How a nanobody meets a phenylalanine patch on a bacterial lipoprotein

One phenylalanine stands out on this face of the target, set at the end of a helix just before the chain turns into a loop. Its aromatic ring offers a greasy surface, its backbone offers hydrogen bonds, and an acidic residue sits directly before it. The target is a bacterial lipoprotein, and the sequence used may be one domain of it. The binder is a nanobody, a single antibody domain that reaches its target mainly through three loops, CDR1, CDR2 and CDR3. The structures and the binding outcomes below all come from computation; none has been measured.

Target sequence: MVQGVTLRAIQLAMDDFLPWNTHPPRDADDSQKCLYQRESYDVFTSPGPEGVMFVSVIPNPERCDLGGPPILDVSATYAIDVRGWRILAVRQ

Starting binder sequence: QVQLQESGGGLVQPGGSLRLSCAASGTVFRITRMGWYRQAPGKERELVASINIVGFINYAESVEGRFTISRDNVKNTLYLQMNSLKPEDTAMYYCRDIIEDSWGQGTQVTVSS

A model of the two together, with the target as the first chain:
Amino acid sequence: MVQGVTLRAIQLAMDDFLPWNTHPPRDADDSQKCLYQRESYDVFTSPGPEGVMFVSVIPNPERCDLGGPPILDVSATYAIDVRGWRILAVRQ
Amino acid sequence: QVQLQESGGGLVQPGGSLRLSCAASGTVFRITRMGWYRQAPGKERELVASINIVGFINYAESVEGRFTISRDNVKNTLYLQMNSLKPEDTAMYYCRDIIEDSWGQGTQVTVSS
Repeated sequence: MVQGVTLRAIQLAMDDFLPWNTHPPRDADDSQKCLYQRESYDVFTSPGPEGVMFVSVIPNPERCDLGGPPILDVSATYAIDVRGWRILAVRQ
Repeated sequence: QVQLQESGGGLVQPGGSLRLSCAASGTVFRITRMGWYRQAPGKERELVASINIVGFINYAESVEGRFTISRDNVKNTLYLQMNSLKPEDTAMYYCRDIIEDSWGQGTQVTVSS
């Protein structure tokens, strides 16, 4: 079960990480094209300081054949303000 | 505090090219979502191109295929390569750290014969 607050925090993070109108470069190979699909990622949440939720977006190695760059190059963790609904910070 | 300084603007003929640079500096620098915006006289400021922390890029339809955003994380510099310039690209161009909501002071691009 995903609570509505958590769902909204995930949506805010994913809208920055991989907006719906994002498409791969013209010369992308199949592994790179896979990384431009939202379903290729697992999303993890954890509590932060008061009023903050952490949202981590990490590629799922079973969904993309990653013969290319290391997975850590395409992951991010967002700090989400769940009172004002904005991104406070993002890190790899 | 992130400080942003644009450079590379100028006067160019239609069909020409320019490369804009945005140097980022400050006490603490964090990789965030960065973007180029432009504002033509009498118009609202509009997003031209953005790049996120992992390098995913979005372009305005009016510039896609002609402009290329890129980033050098070692030099903390954001670039905008502008090819096939048209008079309607004439504007003040701004670099922005979208998460911190920090703006540079802008660099003028003028496309005129």

Residues are numbered sequentially along each chain. The phenylalanine is the target's Phe17, and the acid before it is Asp16. In the starting model, the binder's CDR2 lies over Phe17 and Tyr36, its CDR1 arginine faces Asp16, and Ile99 of CDR3 packs against Ile87 on a target strand. Each trial below changes the best design so far, called the parent.

Trial 1 makes the substitution Val54→Met in CDR2. Val54 packs on the target's Phe17 and Val74. By the model's reckoning, the Val54→Met variant is a weaker binder than the parent, which stays unchanged. The methionine has no reliably predicted position, so its contacts cannot explain the result; its longer side chain may suit the space less well than compact valine.

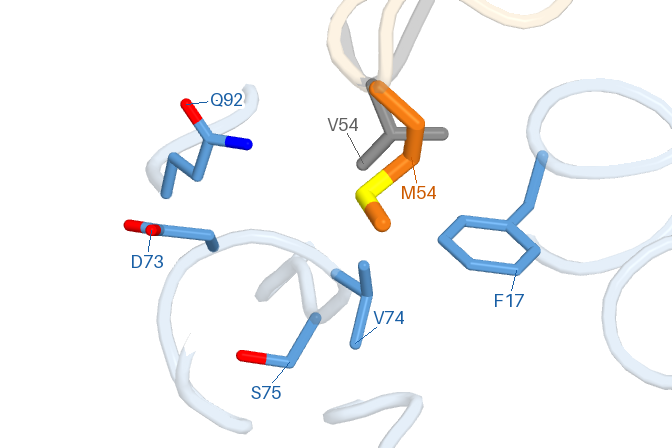
Val54→Met, with the old side chain gray, the new one orange and target residues including Phe17, Val74 and Gln92 blue. Dashes in these pictures mark polar contacts in a single prediction; some don't hold up in repeat predictions, and the text doesn't count them.

Trial 2 makes the substitution Arg33→Leu in CDR1. Arg33 forms a salt bridge with the target's Asp16, hydrogen-bonds to that residue's backbone and packs on Pro19. Entry note: the Arg33→Leu variant of this binder is predicted to bind the target less tightly than the parent, which is kept. Leucine's placement is uncertain, but it carries no charge to answer Asp16, a likely reason for the loss.

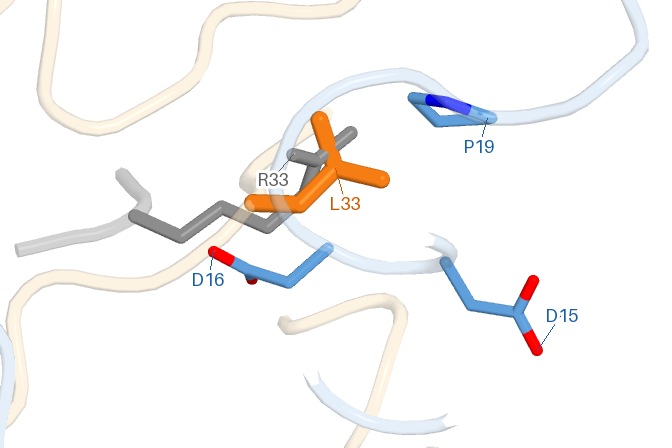
Arg33→Leu beside the target's Asp15, Asp16 and Pro19.

Trial 3 combines Arg33→Tyr in CDR1 with Phe56→Tyr in CDR2. Arg33 has the Asp16 and Pro19 contacts just described, while Phe56 packs on the target's Phe17, Leu18 and Tyr36. The pair in the binder is expected to lower affinity for the target, and the parent stands. Neither tyrosine is placed with confidence. Losing the positive charge opposite Asp16 may contribute, but the two effects cannot be separated.

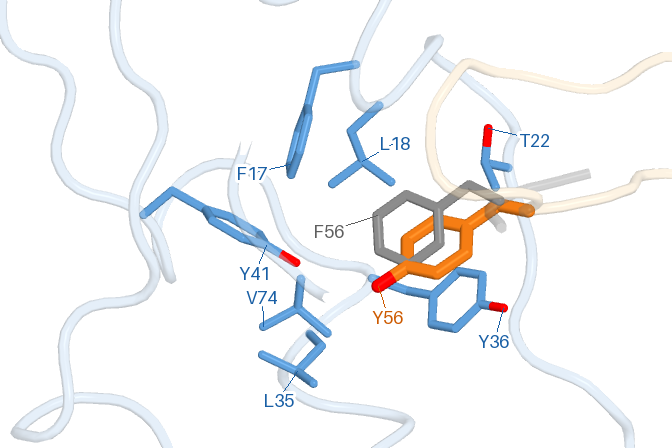
Phe56→Tyr among target residues including Phe17, Leu18 and Tyr36.

Trial 4 makes the substitution Phe56→Leu in CDR2, at the residue that packs on Phe17, Leu18 and Tyr36. By the model's reckoning, the Phe56→Leu variant is a stronger binder than the parent. It is carried forward. Leu56 still packs on Phe17 and Tyr36, and nearby Val54 now also touches the target's Gln92. A smaller side chain that remains apolar probably suits this patch.

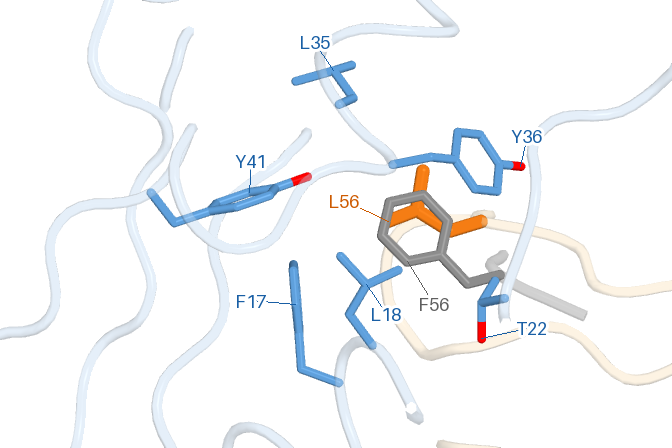
Phe56→Leu among target residues including Phe17, Leu18 and Tyr36.

Trial 5 combines Arg30→Leu in CDR1 with Asn52→Ser in CDR2. Arg30 has no steady contact with the target, whereas Asn52 hydrogen-bonds to the backbone of Phe17. Entry note: the Arg30→Leu, Asn52→Ser variant of this binder is predicted to bind the target less tightly than the parent, which is retained. Leu30 grazes Val90 and Ser52 makes only slight contact with Phe17. The lost Asn52 hydrogen bond is a plausible cause, though the trial does not isolate it.

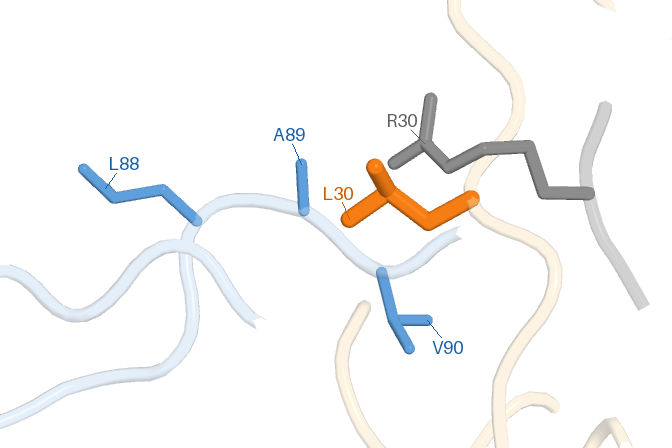
Arg30→Leu beside the target's Leu88, Ala89 and Val90.

Trial 6 makes the substitution Phe29→Tyr in CDR1, where the phenylalanine has no steady contact with the target. Phe29→Tyr in the binder is expected to leave affinity for the target about the same, and the parent is not replaced. Tyr29 has no steady contact either, which fits a near-neutral result: the added hydroxyl finds no partner on the target.

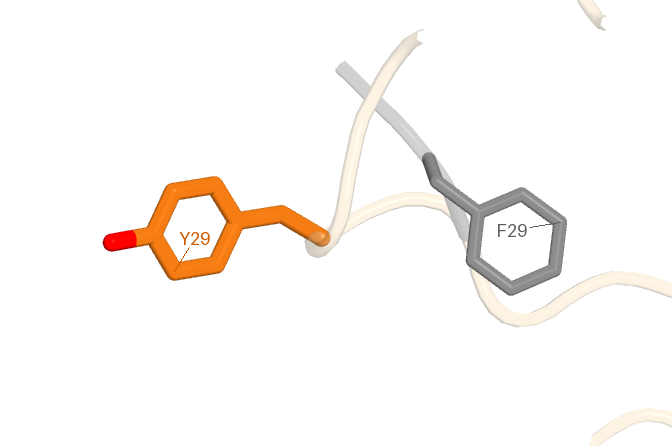
Phe29→Tyr, with the old binder laid onto the new pose and no target residue near enough to be drawn.

Trial 7 makes the substitution Asn52→Tyr in CDR2. Asn52 hydrogen-bonds to the backbone of the target's Phe17. By the model's reckoning, the Asn52→Tyr variant is a far weaker binder than the parent, which remains in place. The model gives the tyrosine no dependable position. Its much larger side chain may not fit where asparagine does.

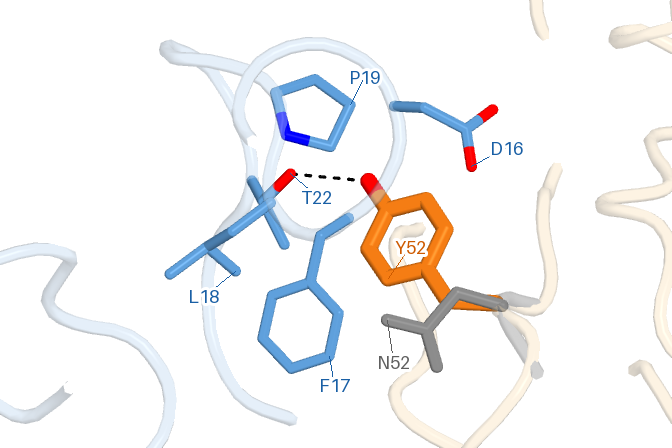
Asn52→Tyr near target residues including Asp16, Phe17 and Pro19.

Trial 8 makes the substitution Asn58→Asp at the end of CDR2, where the asparagine packs on the target's Thr22. Entry note: the Asn58→Asp variant of this binder is predicted to bind the target more tightly than the parent, and Asp58 is carried forward. It packs on Thr22 just as asparagine did, while contacts elsewhere are both gained and lost. The contacts therefore do not settle the reason; the new negative charge, close to the target's His23, may help.

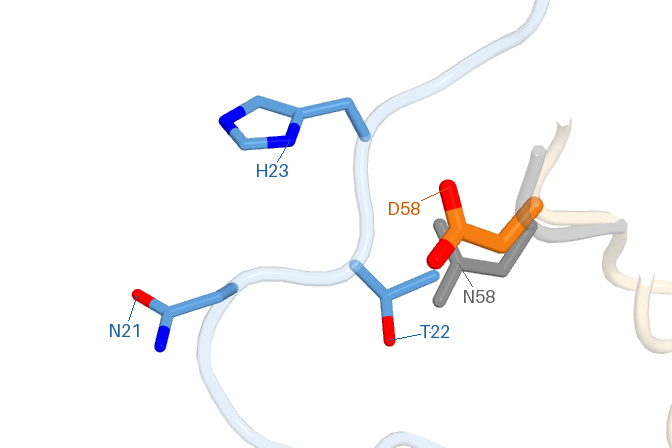
Asn58→Asp beside the target's Asn21, Thr22 and His23.

Trial 9 makes the substitution Glu100→Arg in CDR3, where the glutamate only grazes the target's Ile87. Glu100→Arg in the binder is expected to lower affinity for the target by a large margin, so the parent keeps Glu100. Arg100 finds no steady contact. The parent's Arg30 already lies close to the target's Arg86, and another positive charge on the binder may be unwelcome in that setting.

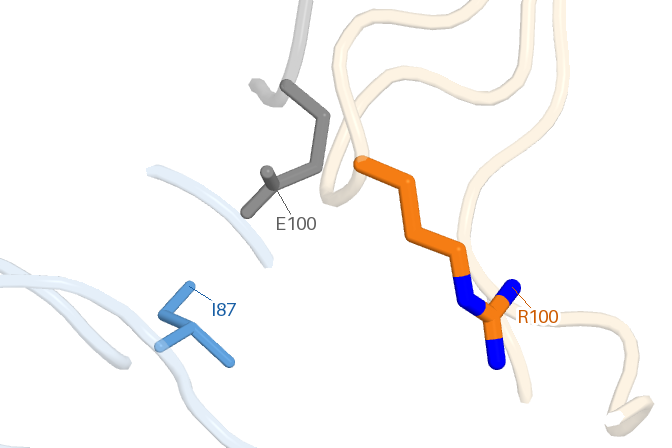
Glu100→Arg near the target's Ile87.

Trial 10 makes the substitution Leu56→Gly in CDR2. Leu56 packs on the target's Phe17 and Tyr36. By the model's reckoning, the Leu56→Gly variant is a far weaker binder than the parent, which is unchanged. Glycine has no side chain to cover those two aromatic residues, the probable reason, although its own position is not confidently modelled.

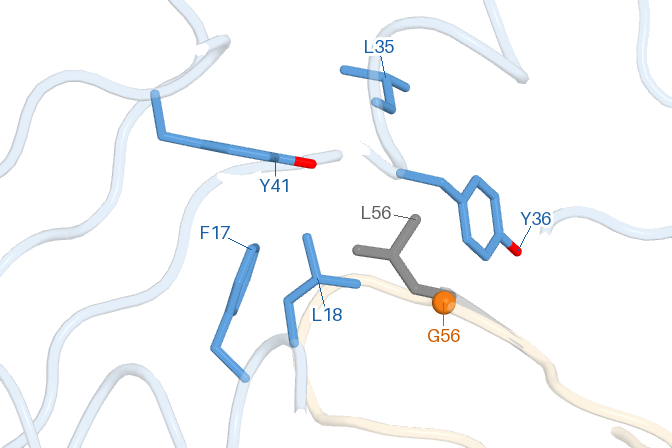
Leu56→Gly, with the variant laid onto the earlier design's pose near target residues including Phe17, Leu35 and Tyr36.

Trial 11 combines Arg30→Thr in CDR1 with Ile57→Ala in CDR2. Arg30 packs on the target's Leu88 but sits near the like-charged Arg86; Ile57 hydrogen-bonds through its backbone to Tyr36. Entry note: the Arg30→Thr, Ile57→Ala variant of this binder is predicted to bind the target more tightly than the parent, and both substitutions are carried forward. Thr30 lightly touches Leu88 and Ala89, and Ala57 keeps the backbone hydrogen bond. Relief of the charge clash with Arg86 may help, but the gain belongs to the pair.

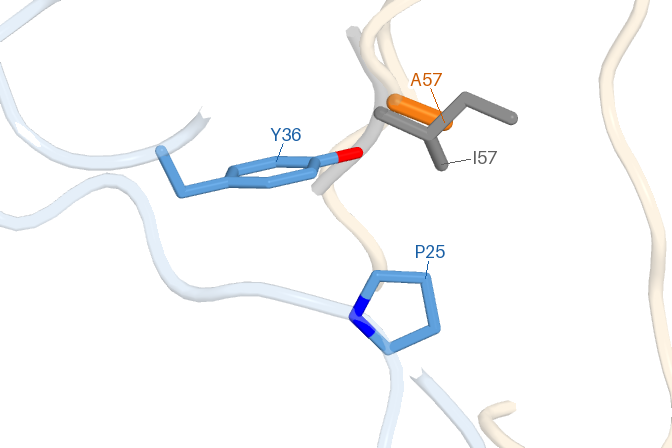
Ile57→Ala beside the target's Pro25 and Tyr36.

Trial 12 makes the substitution Asn52→Ile in CDR2. Asn52 packs on the target's Phe17 and hydrogen-bonds to its backbone. Asn52→Ile in the binder is expected to lower affinity for the target, and the parent stays. Ile52 still packs on Phe17, but its apolar side chain cannot make the hydrogen bond, which likely accounts for the loss.

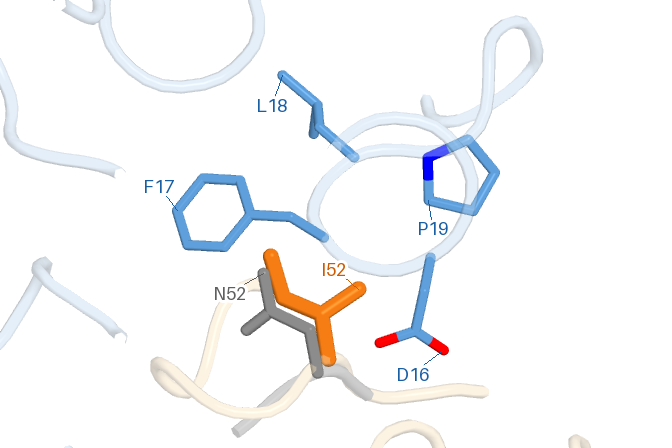
Asn52→Ile near the target's Asp16, Phe17, Leu18 and Pro19.

Trial 13 combines Arg33→Lys in CDR1 with Leu56→Tyr in CDR2. The side chain of Arg33 hydrogen-bonds to the backbones of the target's Asp16 and Phe17 and packs on Pro19; Leu56 packs on Leu35 and Tyr36. By the model's reckoning, the Arg33→Lys, Leu56→Tyr variant is a far weaker binder than the parent, which is kept. Neither new residue is placed reliably. Lysine preserves the positive charge, so charge alone evidently does not rescue the pair, but the share of each change is unknown.

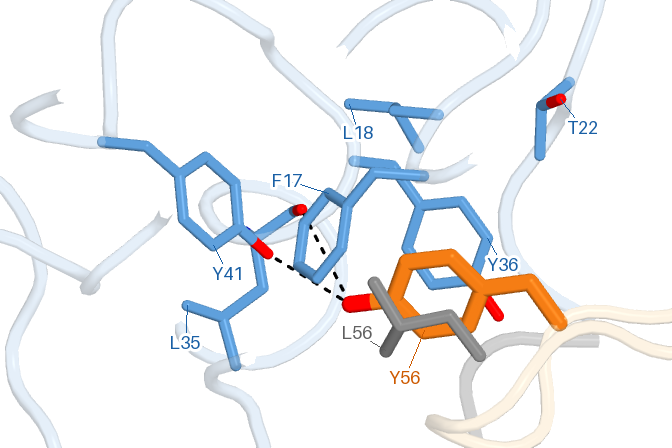
Leu56→Tyr among target residues including Phe17, Leu35 and Tyr36.

Trial 14 makes the substitution Arg33→Ser in CDR1, at the residue that holds the backbones of Asp16 and Phe17 and packs on Pro19. Entry note: the Arg33→Ser variant of this binder is predicted to bind the target far less tightly than the parent, which is retained. Ser33 still hydrogen-bonds to Asp16, but the contacts with Phe17 and Pro19 disappear. Serine is probably too small, and lacks the charge, to replace arginine.

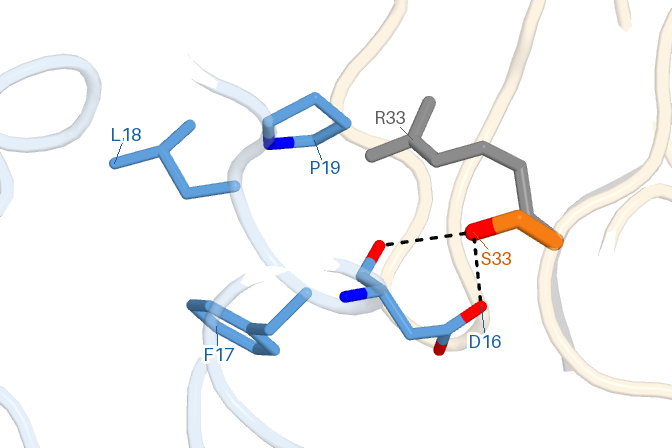
Arg33→Ser near the target's Asp16, Phe17, Leu18 and Pro19.

Trial 15 combines Arg33→Tyr in CDR1 with Asn52→Trp in CDR2. Arg33 makes the contacts with Asp16, Phe17 and Pro19 described above, and Asn52 packs on Phe17 and hydrogen-bonds to its backbone. The pair in the binder is expected to lower affinity for the target greatly, and the parent is unchanged. Both aromatic residues lack a trustworthy placement. Their bulk may be a problem at these neighbouring contacts, but the trial cannot apportion the loss.

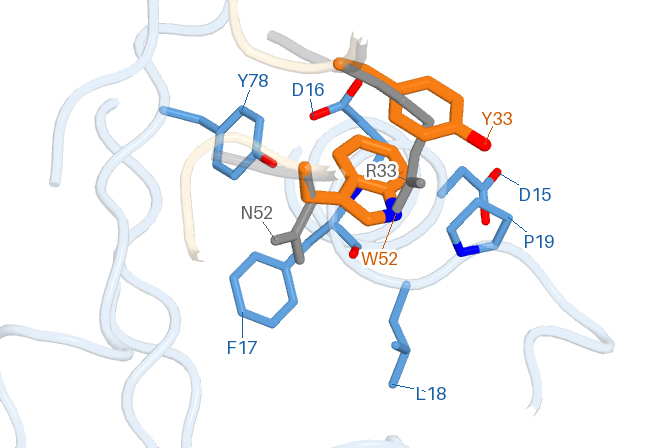
Arg33→Tyr and Asn52→Trp, with the variant laid onto the earlier design's pose near target residues including Asp16, Phe17 and Pro19.

Trial 16 combines Ile53→Val in CDR2 with Glu100→Arg in CDR3. Ile53 packs on the target's Val90, and Glu100 touches Ile87 weakly. By the model's reckoning, the Ile53→Val, Glu100→Arg variant is a stronger binder than the parent, and both substitutions are carried forward. Val53 keeps the Val90 contact, while Arg100 now hydrogen-bonds to the backbones of Ile87 and Leu88. Those bonds may explain the gain. Unlike in trial 9, position 30 is now an uncharged threonine, but the contribution of Val53 is not isolated.

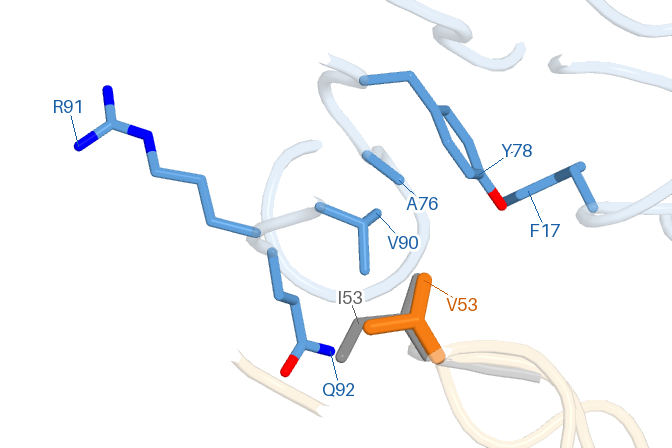
Ile53→Val near target residues including Val90, Arg91 and Gln92.

Trial 17 makes the substitution Asn52→His in CDR2, where asparagine packs on Phe17 and hydrogen-bonds to its backbone. Entry note: the Asn52→His variant of this binder is predicted to bind the target far less tightly than the parent, which stands. The histidine cannot be located with confidence, so the contacts offer no explanation. It is polar like asparagine, but bulkier, which may be the difficulty.

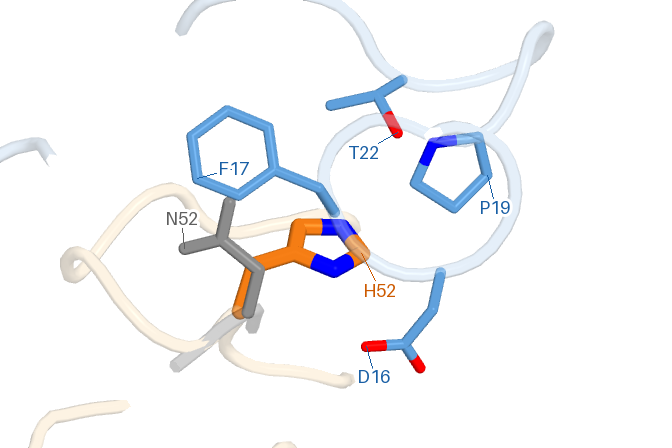
Asn52→His near the target's Asp16, Phe17, Pro19 and Thr22.

Trial 18 combines Leu56→Pro with Asp58→Ala, both in CDR2. Leu56 packs on the target's Leu35 and Tyr36; Asp58 packs on Thr22 and His23 and hydrogen-bonds to His23. The pair in the binder is expected to lower affinity for the target by a wide margin, leaving the parent in place. Neither replacement has a firm position. Alanine cannot make the side-chain hydrogen bond to His23, a possible factor, but the proline may matter as much.

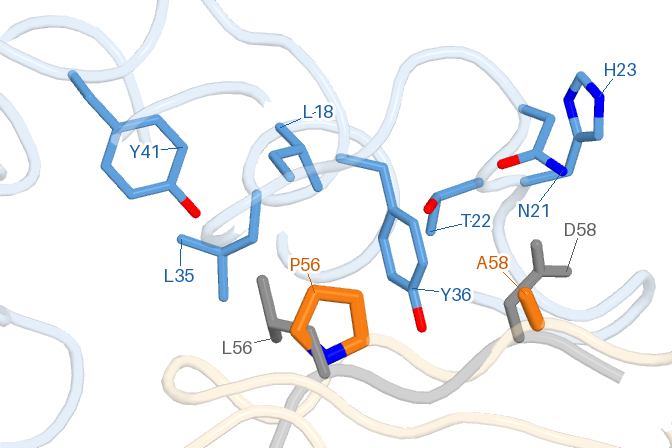
Leu56→Pro and Asp58→Ala near target residues including Thr22, His23, Leu35 and Tyr36.

Trial 19 combines Val54→Gln in CDR2 with Ile99→Val in CDR3. Val54 packs on the target's Phe17, Val74, Ser75 and Gln92, and Ile99 packs on Ile87. By the model's reckoning, the Val54→Gln, Ile99→Val variant is a weaker binder than the parent, which is not replaced. Gln54 loses Gln92 but gains a hydrogen bond to the backbone of Ser75, and Val99 touches both Asp16 and Ile87. The contacts do not clearly explain the decline; a polar side chain against Phe17 and Val74 may cost something.

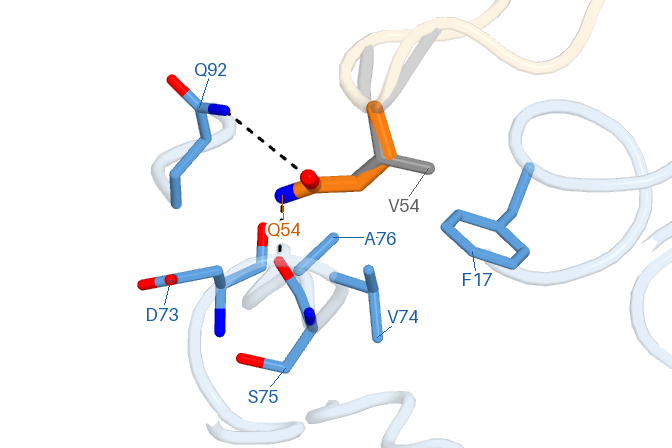
Val54→Gln near target residues including Phe17, Val74, Ser75 and Gln92.

The best design is therefore the one from trial 16. It carries Arg30→Thr, Ile53→Val, Phe56→Leu, Ile57→Ala, Asn58→Asp and Glu100→Arg, and is predicted to bind far more strongly than the starting binder.

Final binder sequence: QVQLQESGGGLVQPGGSLRLSCAASGTVFTITRMGWYRQAPGKERELVASINVVGLADYAESVEGRFTISRDNVKNTLYLQMNSLKPEDTAMYYCRDIIRDSWGQGTQVTVSS

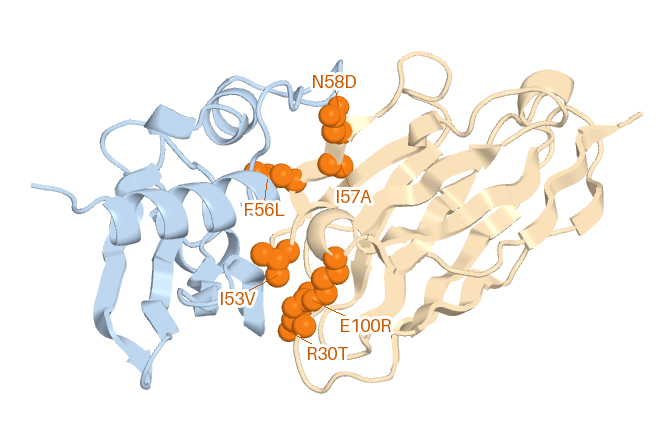
The whole final complex, with the target pale blue, the binder pale orange and the six substituted side chains as orange spheres.

Taken together, the predictions favor a binder that treats Phe17 and its surroundings as a mixed surface, partly greasy and partly polar. Position 33 calls for arginine, whose side chain can reach the backbones of Asp16 and Phe17 and pack on Pro19; leucine and serine each fare worse alone, and tyrosine and lysine fail in combinations. Position 52 calls for asparagine, small and polar, to hold the backbone of Phe17. Tyrosine, isoleucine and histidine all do worse there, so neither greasy contact nor polarity is enough by itself.

Position 56 favors a medium-sized apolar side chain, leucine, against Leu35 and Tyr36; glycine is to be avoided, and tyrosine and proline look poor, though only in pairs. Position 54 favors compact valine over methionine, with glutamine doubtful. At position 58, aspartate is preferred to asparagine beside Thr22 and His23. Near Arg86, an uncharged threonine at position 30 seems preferable to arginine, though it was tested together with Ala57. Arginine at position 100 depends on its setting: it is harmful alone in one parent and part of a gain in a later one, where it holds the backbones of Ile87 and Leu88. A substitution that fails in one design may therefore deserve another trial after its surroundings change.